Engineer: The binder covers a surface made mostly of loops, with some helix and strand, on a thiol-disulfide isomerase/thioredoxin from Propionibacteriales.

The target sequence is: MPGADRLEVCPSAPSKPPVSNGLPDISLPCLGSGPDVRLADLRGPLVINVWAQWCGPCRDEAPYLAALAKSGKVTMLGIDYDDPRPELAVKFADAEGLAYPHVVDQDKAIQRALKVGGPPLTVFVDDKGTVAYVHRGVLTSQQQLDQLLEEKLGVTR

The starting minibinder, 64 residues long, is: MTRAERLELELKEVKARYYPNNAEYWDIVDRSSSPESEERAEELLEEMARYEQRIHELQELLLQ

Modelled complex:
């Protein structure tokens, strides 16, 4: 895909057993370069943002996620949800400065497991792989995001 | 009104119907697991899927 080389490479993670109350055992292809990512292998502190390039509110919150990514305080992953045009998704992620890996869920595989409905939502995963919190809907400020990081994941610096 | 302008207006209107349904879905799944709320949540997912399909179609038409 044009521009895919400008996205962060998706990580290779060691295979791990699924965690009770953790991320679903679903593998998703990388939007950019890299291997498929099995969500159940991931451990936090981790912030996962579910978005789509057609999603207006996702664009509204993107600056807060971009700033968090730049800070380096926490590992981040994007899930490009229900986007039939991945080339437009690449353009969105690049234009909004979402400098972290992104995976593709074109077929809504995570819909039931994370009760997505539709984007946006932000998933907070602790170091044991447990989903500590799901913020449904738009993030409204940098302060809100920072407070959630501290309260749900213990991330302050 | 040009073709592109009509398509953009329809896209805006579909999104205006879509997001309240999404917000209702989130409210239900955070508050309840009763059979009635599960049935309503399924209805909302079905309706949102139809709006999502229309959003995708309108985006395709705008690329032409």
């Amino acid at each position: 895909m044009p521009g895919a080389d400008r996205l962060e490479v998706c990580p290779s993670a060691p295979s791990k057993p699924p965690v009770s109350n953790g991320l679903p055992d679903i593998s998703l292809p990388c939007l950019g370069s890299g291997p498929d990512v099995r969500l159940a292998d991931l451990r936090g502190p981790l912030v996962i943002n579910v978005w789509a390039q057609w999603c207006g509110p996702c664009r509204d919150e993107a600056p807060y996620l971009a700033a968090l990514a730049k800070s380096g305080k926490v590992t981040m992953l994007g899930i490009d949800y229900d986007d039939p045009r991945p080339e437009l998704a690449v353009k969105f992620a690049d234009a909004e400065g979402l400098a972290y890996p992104h995976v593709v869920d074109q077929d809504k595989a995570i819909q039931r497991a994370l009760k997505v409905g539709g984007p946006p939502l932000t998933v907070f995963v602790d170091d044991k792989g447990t989903v500590a919190y799901v913020h449904r809907g738009v993030l409204t400020s940098q302060q809100q995001l920072d407070q959630l990081l501290e309260e749900k994941l213990g991330v302050t610096r | 009104m040009t073709r592109a302008e009509r398509l953009e207006l329809e896209l805006k209107e579909v999104k205006a119907r879509y997001y309240p349904n999404n917000a209702e879905y989130w409210d239900i799944v955070d508050r309840s697991s009763s059979p009635e709320s599960e049935e309503r949540a399924e209805e909302l997912l079905e309706e949102m899927a139809r709006y999502e399909q229309r959003i995708h179609e309108l985006q395709e038409l705008l690329l032409q």

Analyst: The binder's first helix lies against target Trp54, the loop from Lys115 to Pro119, and Arg136. Its second helix also meets Trp54, along with the target's charged Asp82, Arg85, Lys108 and Arg112. All structures and outcomes here are computed, so experiments might show something different.

Engineer: Should I prioritize p.Leu45Met + p.Glu52Leu when choosing which binders to make?

Analyst: No, predicted binding falls far below the start. Binder Leu45 originally rests against target Gln111 and Arg112, while binder Glu52 forms a salt bridge with target Lys108. The mutant has no reliable placement, and the effects of its edits cannot be separated.

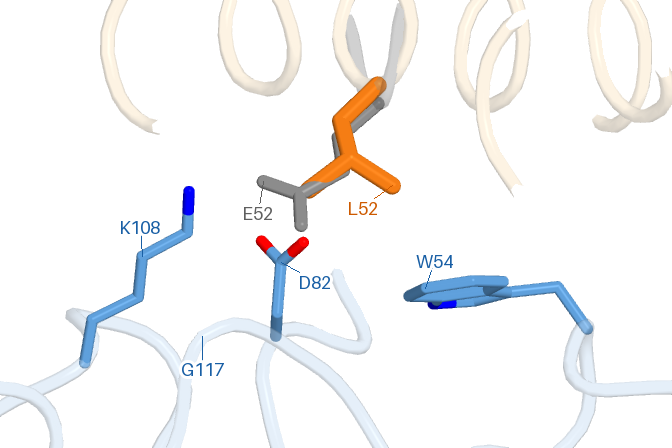
The p.Glu52Leu edit is overlaid on the earlier pose, with the old side chain gray, the new one orange, and target Trp54, Asp82 and Lys108 blue. The close-ups each come from a single predicted structure, whose polar contacts are dashed; the text goes by what most predictions agree on, which may be fewer bonds.

Engineer: Does the p.Glu52Gln mutant bind more tightly than the start?

Analyst: No, it is predicted to bind far less tightly, with no trustworthy pose. Glutamine keeps roughly the shape of glutamate but drops its charge. That suggests the bridge to target Lys108 outweighs any repulsion from the target's nearby Asp82.

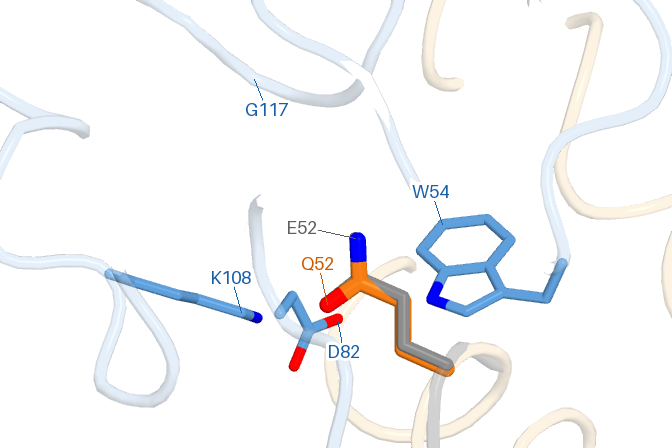
The p.Glu52Gln edit is overlaid on the earlier pose beside target Asp82 and Lys108.

Engineer: Does p.Leu45Asp undermine what the start already does well?

Analyst: Yes, severely, according to the prediction, and the binder's position becomes uncertain. Leucine can lie against the carbon stretches of target Gln111 and Arg112. Aspartate is shorter and costly to strip of water, which may explain why it fares poorly even near an arginine.

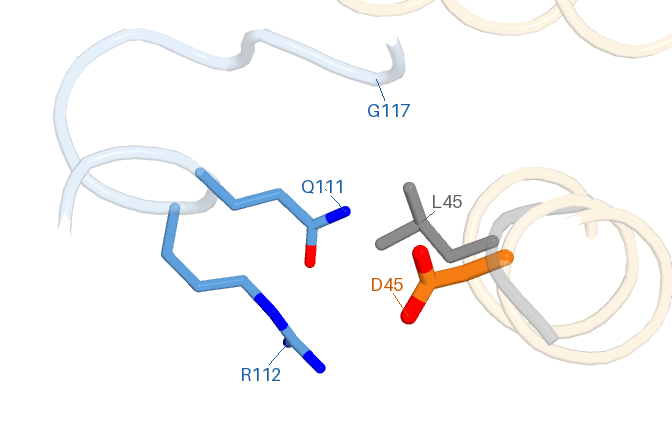
The p.Leu45Asp edit is overlaid on the earlier pose beside target Gln111 and Arg112.

Engineer: Would p.Glu52Arg hurt how this binder sticks to the target?

Analyst: No, it is predicted to help, and this mutant becomes the best design so far. Binder Arg52 bridges to target Asp82 instead of Lys108, lies against Trp54 and hydrogen-bonds to the Gly117 backbone. These gains apparently outweigh its like charge with Lys108. Elsewhere, binder Tyr25 gains a hydrogen bond to target Gln111, while binder His56 loses its Trp54 contact and its bond to the Asp82 side chain.

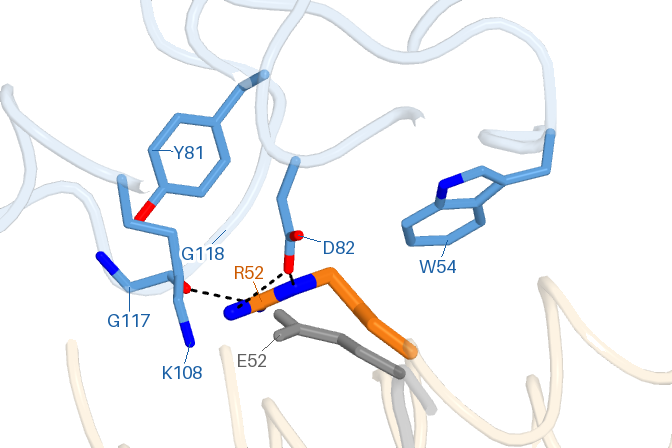
The p.Glu52Arg edit appears among target Trp54, Asp82, Lys108 and Gly117.

Engineer: Does p.Tyr18Glu + p.Arg52Tyr make that a better or a worse binder?

Analyst: A far worse one in the prediction, with no dependable pose. Binder Tyr18 and Arg52 both lean on target Trp54, and Arg52 also pairs with target Asp82. Swapping a ring for an acid beside Trp54 could be costly, as could losing the salt bridge.

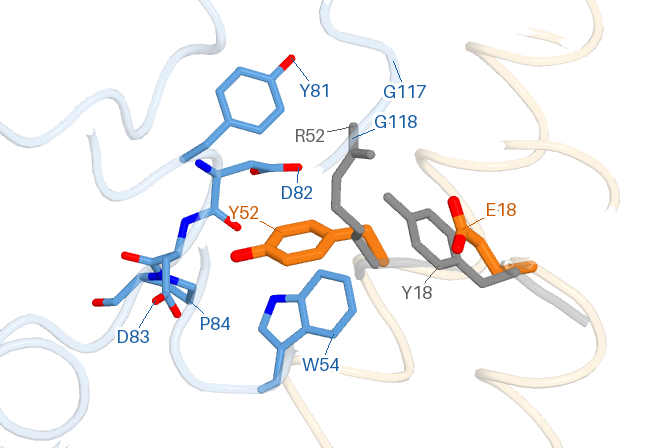
The p.Tyr18Glu + p.Arg52Tyr edits are overlaid on the earlier pose near target Trp54, Tyr81 and Asp82.

Engineer: Would p.Trp26Phe + p.Arg31Asn hurt the binder's grip?

Analyst: No, the modelled grip improves, and both edits carry forward. Binder Trp26 hydrogen-bonds to the target's Val116 backbone and touches Pro119, Pro120, Arg136 and Gly137. Phe26 gives up that bond and the prolines but nestles against Val116, Arg136 and Gly137. Binder Tyr19 gains contact with target Trp54, and binder Tyr25 loses its bond to target Gln111. Binder position 31 makes no lasting contact either way, so the smaller ring is the likelier cause, though neither edit is tested alone.

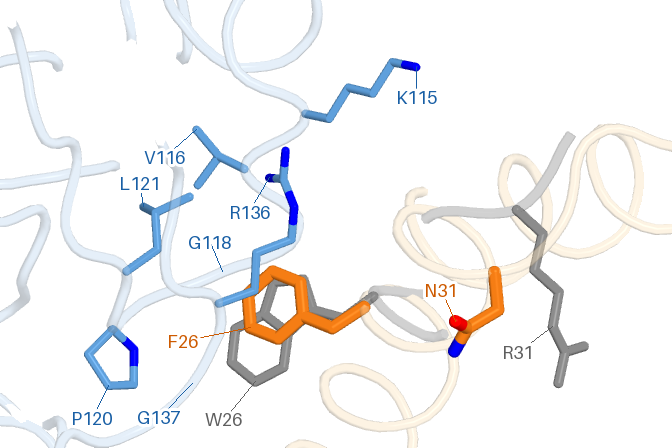
The p.Trp26Phe + p.Arg31Asn mutant appears with target Val116, Leu121, Arg136 and Gly137.

Engineer: Should I prioritize adding p.Tyr19Phe + p.Arg52Glu?

Analyst: Yes, predicted binding rises, making this the best design so far. Binder Phe19 loses tyrosine's hydrogen bond to the target's Gly56 backbone, keeps Trp54 and Pro57, and adds Cys55, a largely nonpolar patch that plausibly suits a bare ring. Binder Glu52 regains the bridge to target Lys108 and still touches Trp54 and Asp82, but lacks arginine's Asp82 bridge and Gly117 bond. With the edits paired, this does not show that glutamate beats arginine.

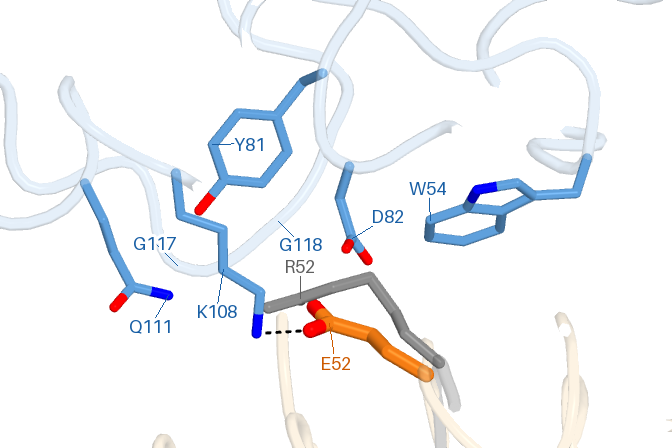
The p.Arg52Glu edit appears among target Trp54, Asp82 and Lys108.

Engineer: Does the p.Met48Arg mutant bind more tightly than the best design so far?

Analyst: No, it is expected to bind far less tightly, and it cannot be placed with confidence. Binder Met48 lies against target Gly117, where the lack of a side chain allows a close approach. A long, charged arginine probably fits that spot poorly.

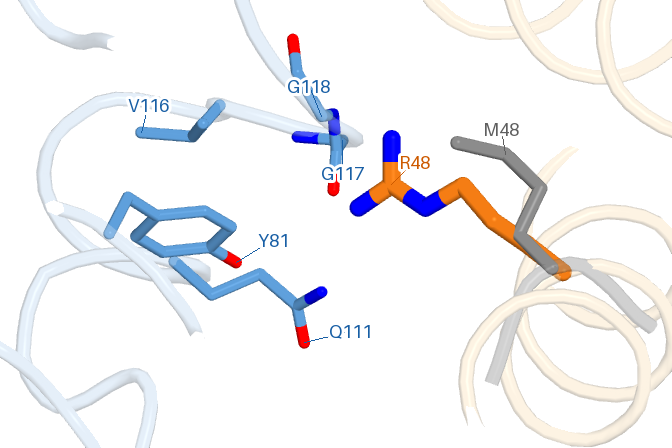
The p.Met48Arg edit is overlaid on the earlier pose near target Val116, Gly117 and Gly118.

Engineer: Does p.Leu45Glu + p.Ala49Arg undermine what already works?

Analyst: Yes, predicted binding drops sharply. Beforehand, binder Leu45 only grazes target Gln111, Arg112 and Gly117, and binder Ala49 just reaches target Lys108. Neither replacement holds a contact. Binder Glu42 also loses its bridge to target Arg112, and binder Glu52 its packing against target Asp82, so the new charges may displace the second helix.

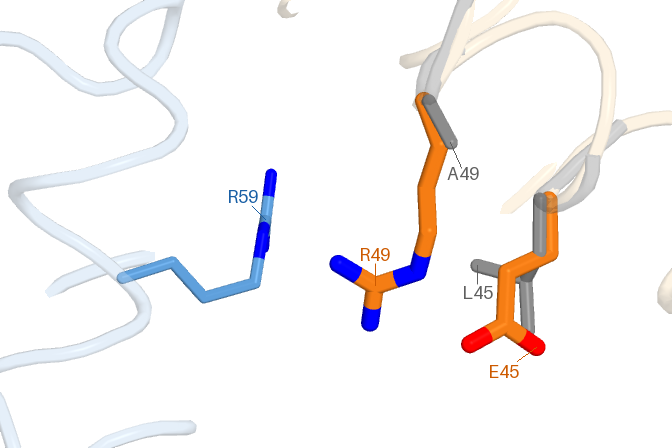
The p.Leu45Glu + p.Ala49Arg edits appear with target Arg59, the old binder overlaid on the new pose.

Engineer: Would p.Phe26Leu + p.Glu52Arg hurt how the binder sticks?

Analyst: Yes, it is predicted to hurt badly, leaving no reliable pose. In the best design so far, binder Phe26 sits against target Val116, Leu121, Arg136 and Gly137, and leucine may fit there less well. Arg52 helps in an earlier background, which casts suspicion on Leu26, but the combination could be responsible.

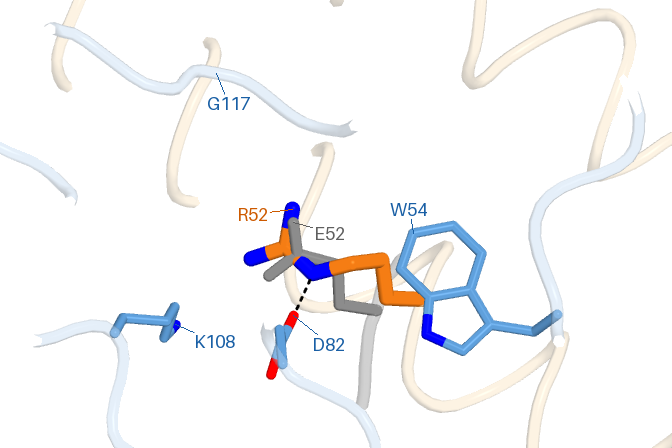
The p.Glu52Arg edit appears with target Trp54, Asp82, Lys108 and Gly117.

Engineer: Does p.Glu52Gly give a better or a worse binder?

Analyst: A far worse one, as modelled. Binder Gly52 has no side chain to pair with target Lys108, and it merely brushes target Trp54, Gly56 and Pro57, suggesting a shifted pose. Glycine may also loosen the helix.

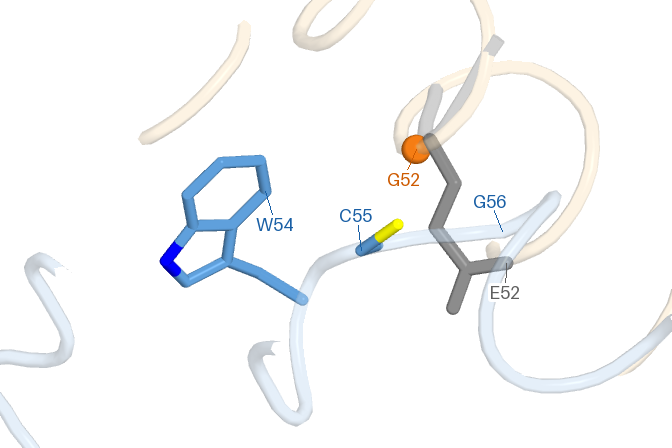
The p.Glu52Gly edit appears near target Trp54, Cys55 and Gly56, the old binder overlaid on the new pose.

Engineer: Would p.Lys15Leu + p.Phe26Asp weaken the grip?

Analyst: No, predicted binding holds about steady, and the edits are not kept. Binder Leu15 still touches target Trp54 but loses lysine's hydrogen bond to its backbone. Binder Asp26 retains only target Arg136 from the ring's contacts. Meanwhile binder Tyr25 gains a bond to the target's Lys115 backbone and contact with Val116. That may compensate, though the contacts do not fully explain the tolerance.

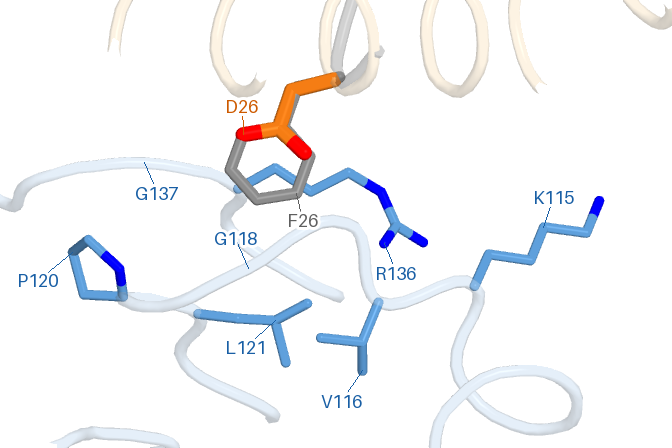
The p.Phe26Asp edit appears among target Val116, Leu121 and Arg136.

Engineer: Should I put p.Asn22Gln + p.Met48Ile high on the list to make?

Analyst: No, computed binding falls. Binder Gln22 keeps asparagine's hydrogen bonds to the backbone of target Gly118 and Pro119 but no longer sits snugly on Gly118. Binder Ile48 still meets target Gly117, which binder Phe26 now touches too, while binder Phe19 loses target Trp54. The longer amide or the branched isoleucine may disturb the fit along this loop.

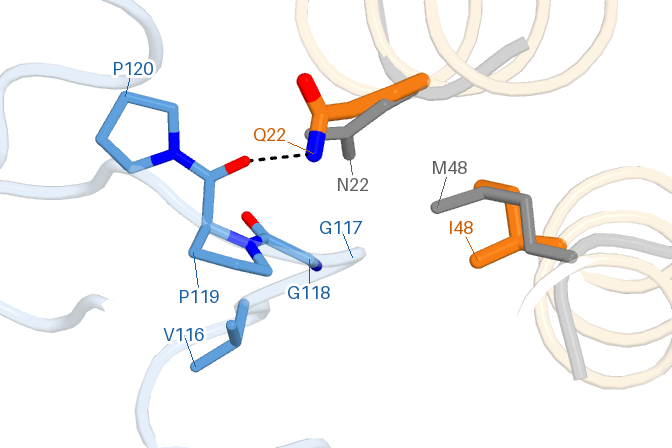
The p.Asn22Gln + p.Met48Ile edits appear along target Gly117, Gly118 and Pro119.

Engineer: Does the p.Glu60Tyr mutant bind more tightly than the best design so far?

Analyst: No, about as tightly in the prediction, so it is not adopted. Binder Glu60 forms a salt bridge with target Arg85, which tyrosine only skims. That bridge seems to contribute little, perhaps because water competes for it.

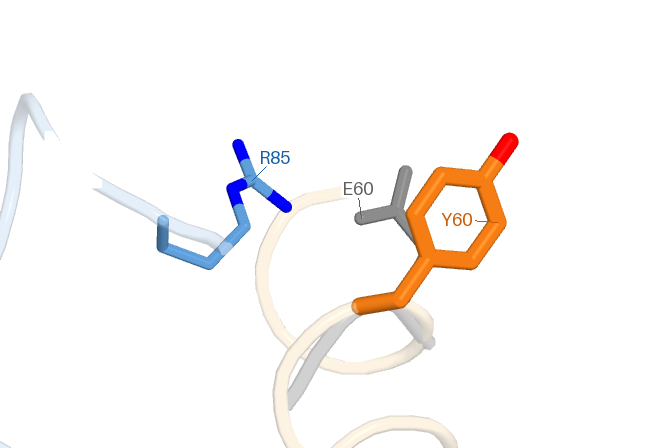
The p.Glu60Tyr edit appears beside target Arg85.

Engineer: Does p.Glu60Arg undermine the interface?

Analyst: No, it is predicted to keep pace, and the best design so far stands. Binder Arg60 loses the bridge to target Arg85 and finds no stable partner. Tolerating even a charge reversal suggests that this position is peripheral.

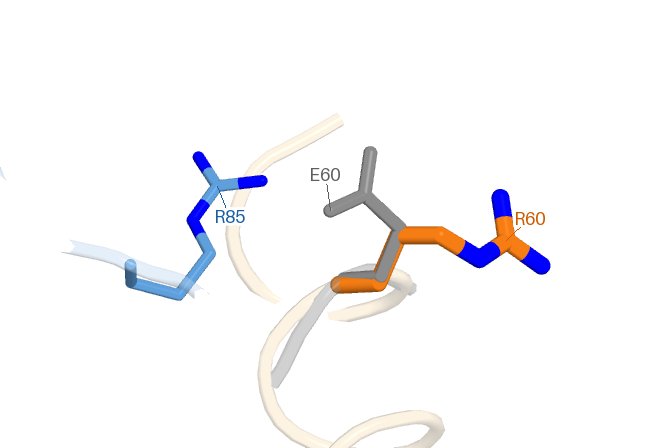
The p.Glu60Arg edit appears with target Arg85.

Engineer: Would p.Leu45Asn + p.Glu60Gln hurt how it sticks?

Analyst: Yes, the predicted loss is large, and the pose is unresolved. Since binder position 60 tolerates losing its bridge to target Arg85, Asn45 is the likelier cause. Binder Leu45's light contacts with target Gln111, Arg112 and Gly117 hardly explain such a drop, but asparagine's poor fit to helices might contribute.

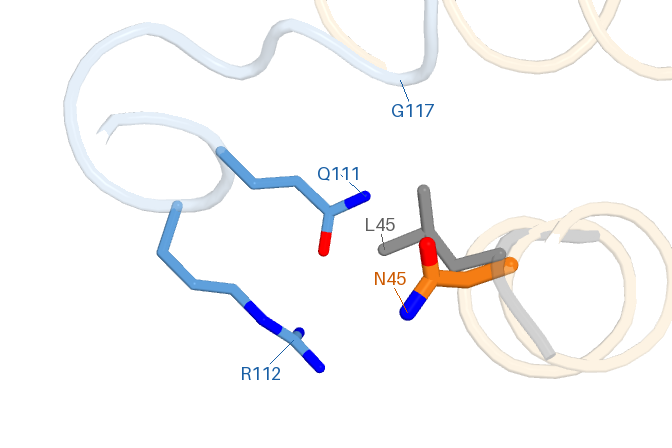
The p.Leu45Asn edit is overlaid on the earlier pose near target Gln111, Arg112 and Gly117.

Engineer: Which design ranks best overall?

Analyst: The one carrying p.Tyr19Phe + p.Trp26Phe + p.Arg31Asn, with binder position 52 back at glutamate. It is predicted to bind far better than the start, with a confidently modelled interface.

Its sequence is: MTRAERLELELKEVKARYFPNNAEYFDIVDNSSSPESEERAEELLEEMARYEQRIHELQELLLQ

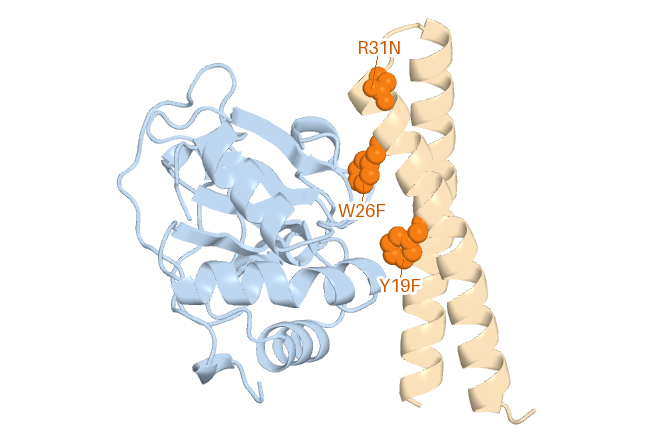
The final complex shows the target in pale blue and the binder in pale orange, with the side chains from p.Tyr19Phe + p.Trp26Phe + p.Arg31Asn as orange spheres.

Engineer: What does this target want from a binder?

Analyst: The predictions favor nonpolar cover around target Trp54, supplied by binder Tyr18, Phe19 and Ile55. They also favor a close fit along the target's Lys115 to Pro119 loop, from binder Asn22, Tyr25, Phe26 and Met48. Both phenylalanines arrive in paired edits, and Asp26 is tolerated alongside Leu15, so a ring at 26 is not essential.

At binder position 52, they favor a long, charged side chain, either glutamate pairing with target Lys108 or, depending on background, arginine pairing with target Asp82. Binder position 60 is permissive. The predictions argue against uncharged residues at 52, arginine at 48, and replacing Leu45, especially with something polar, even though its contacts look slight.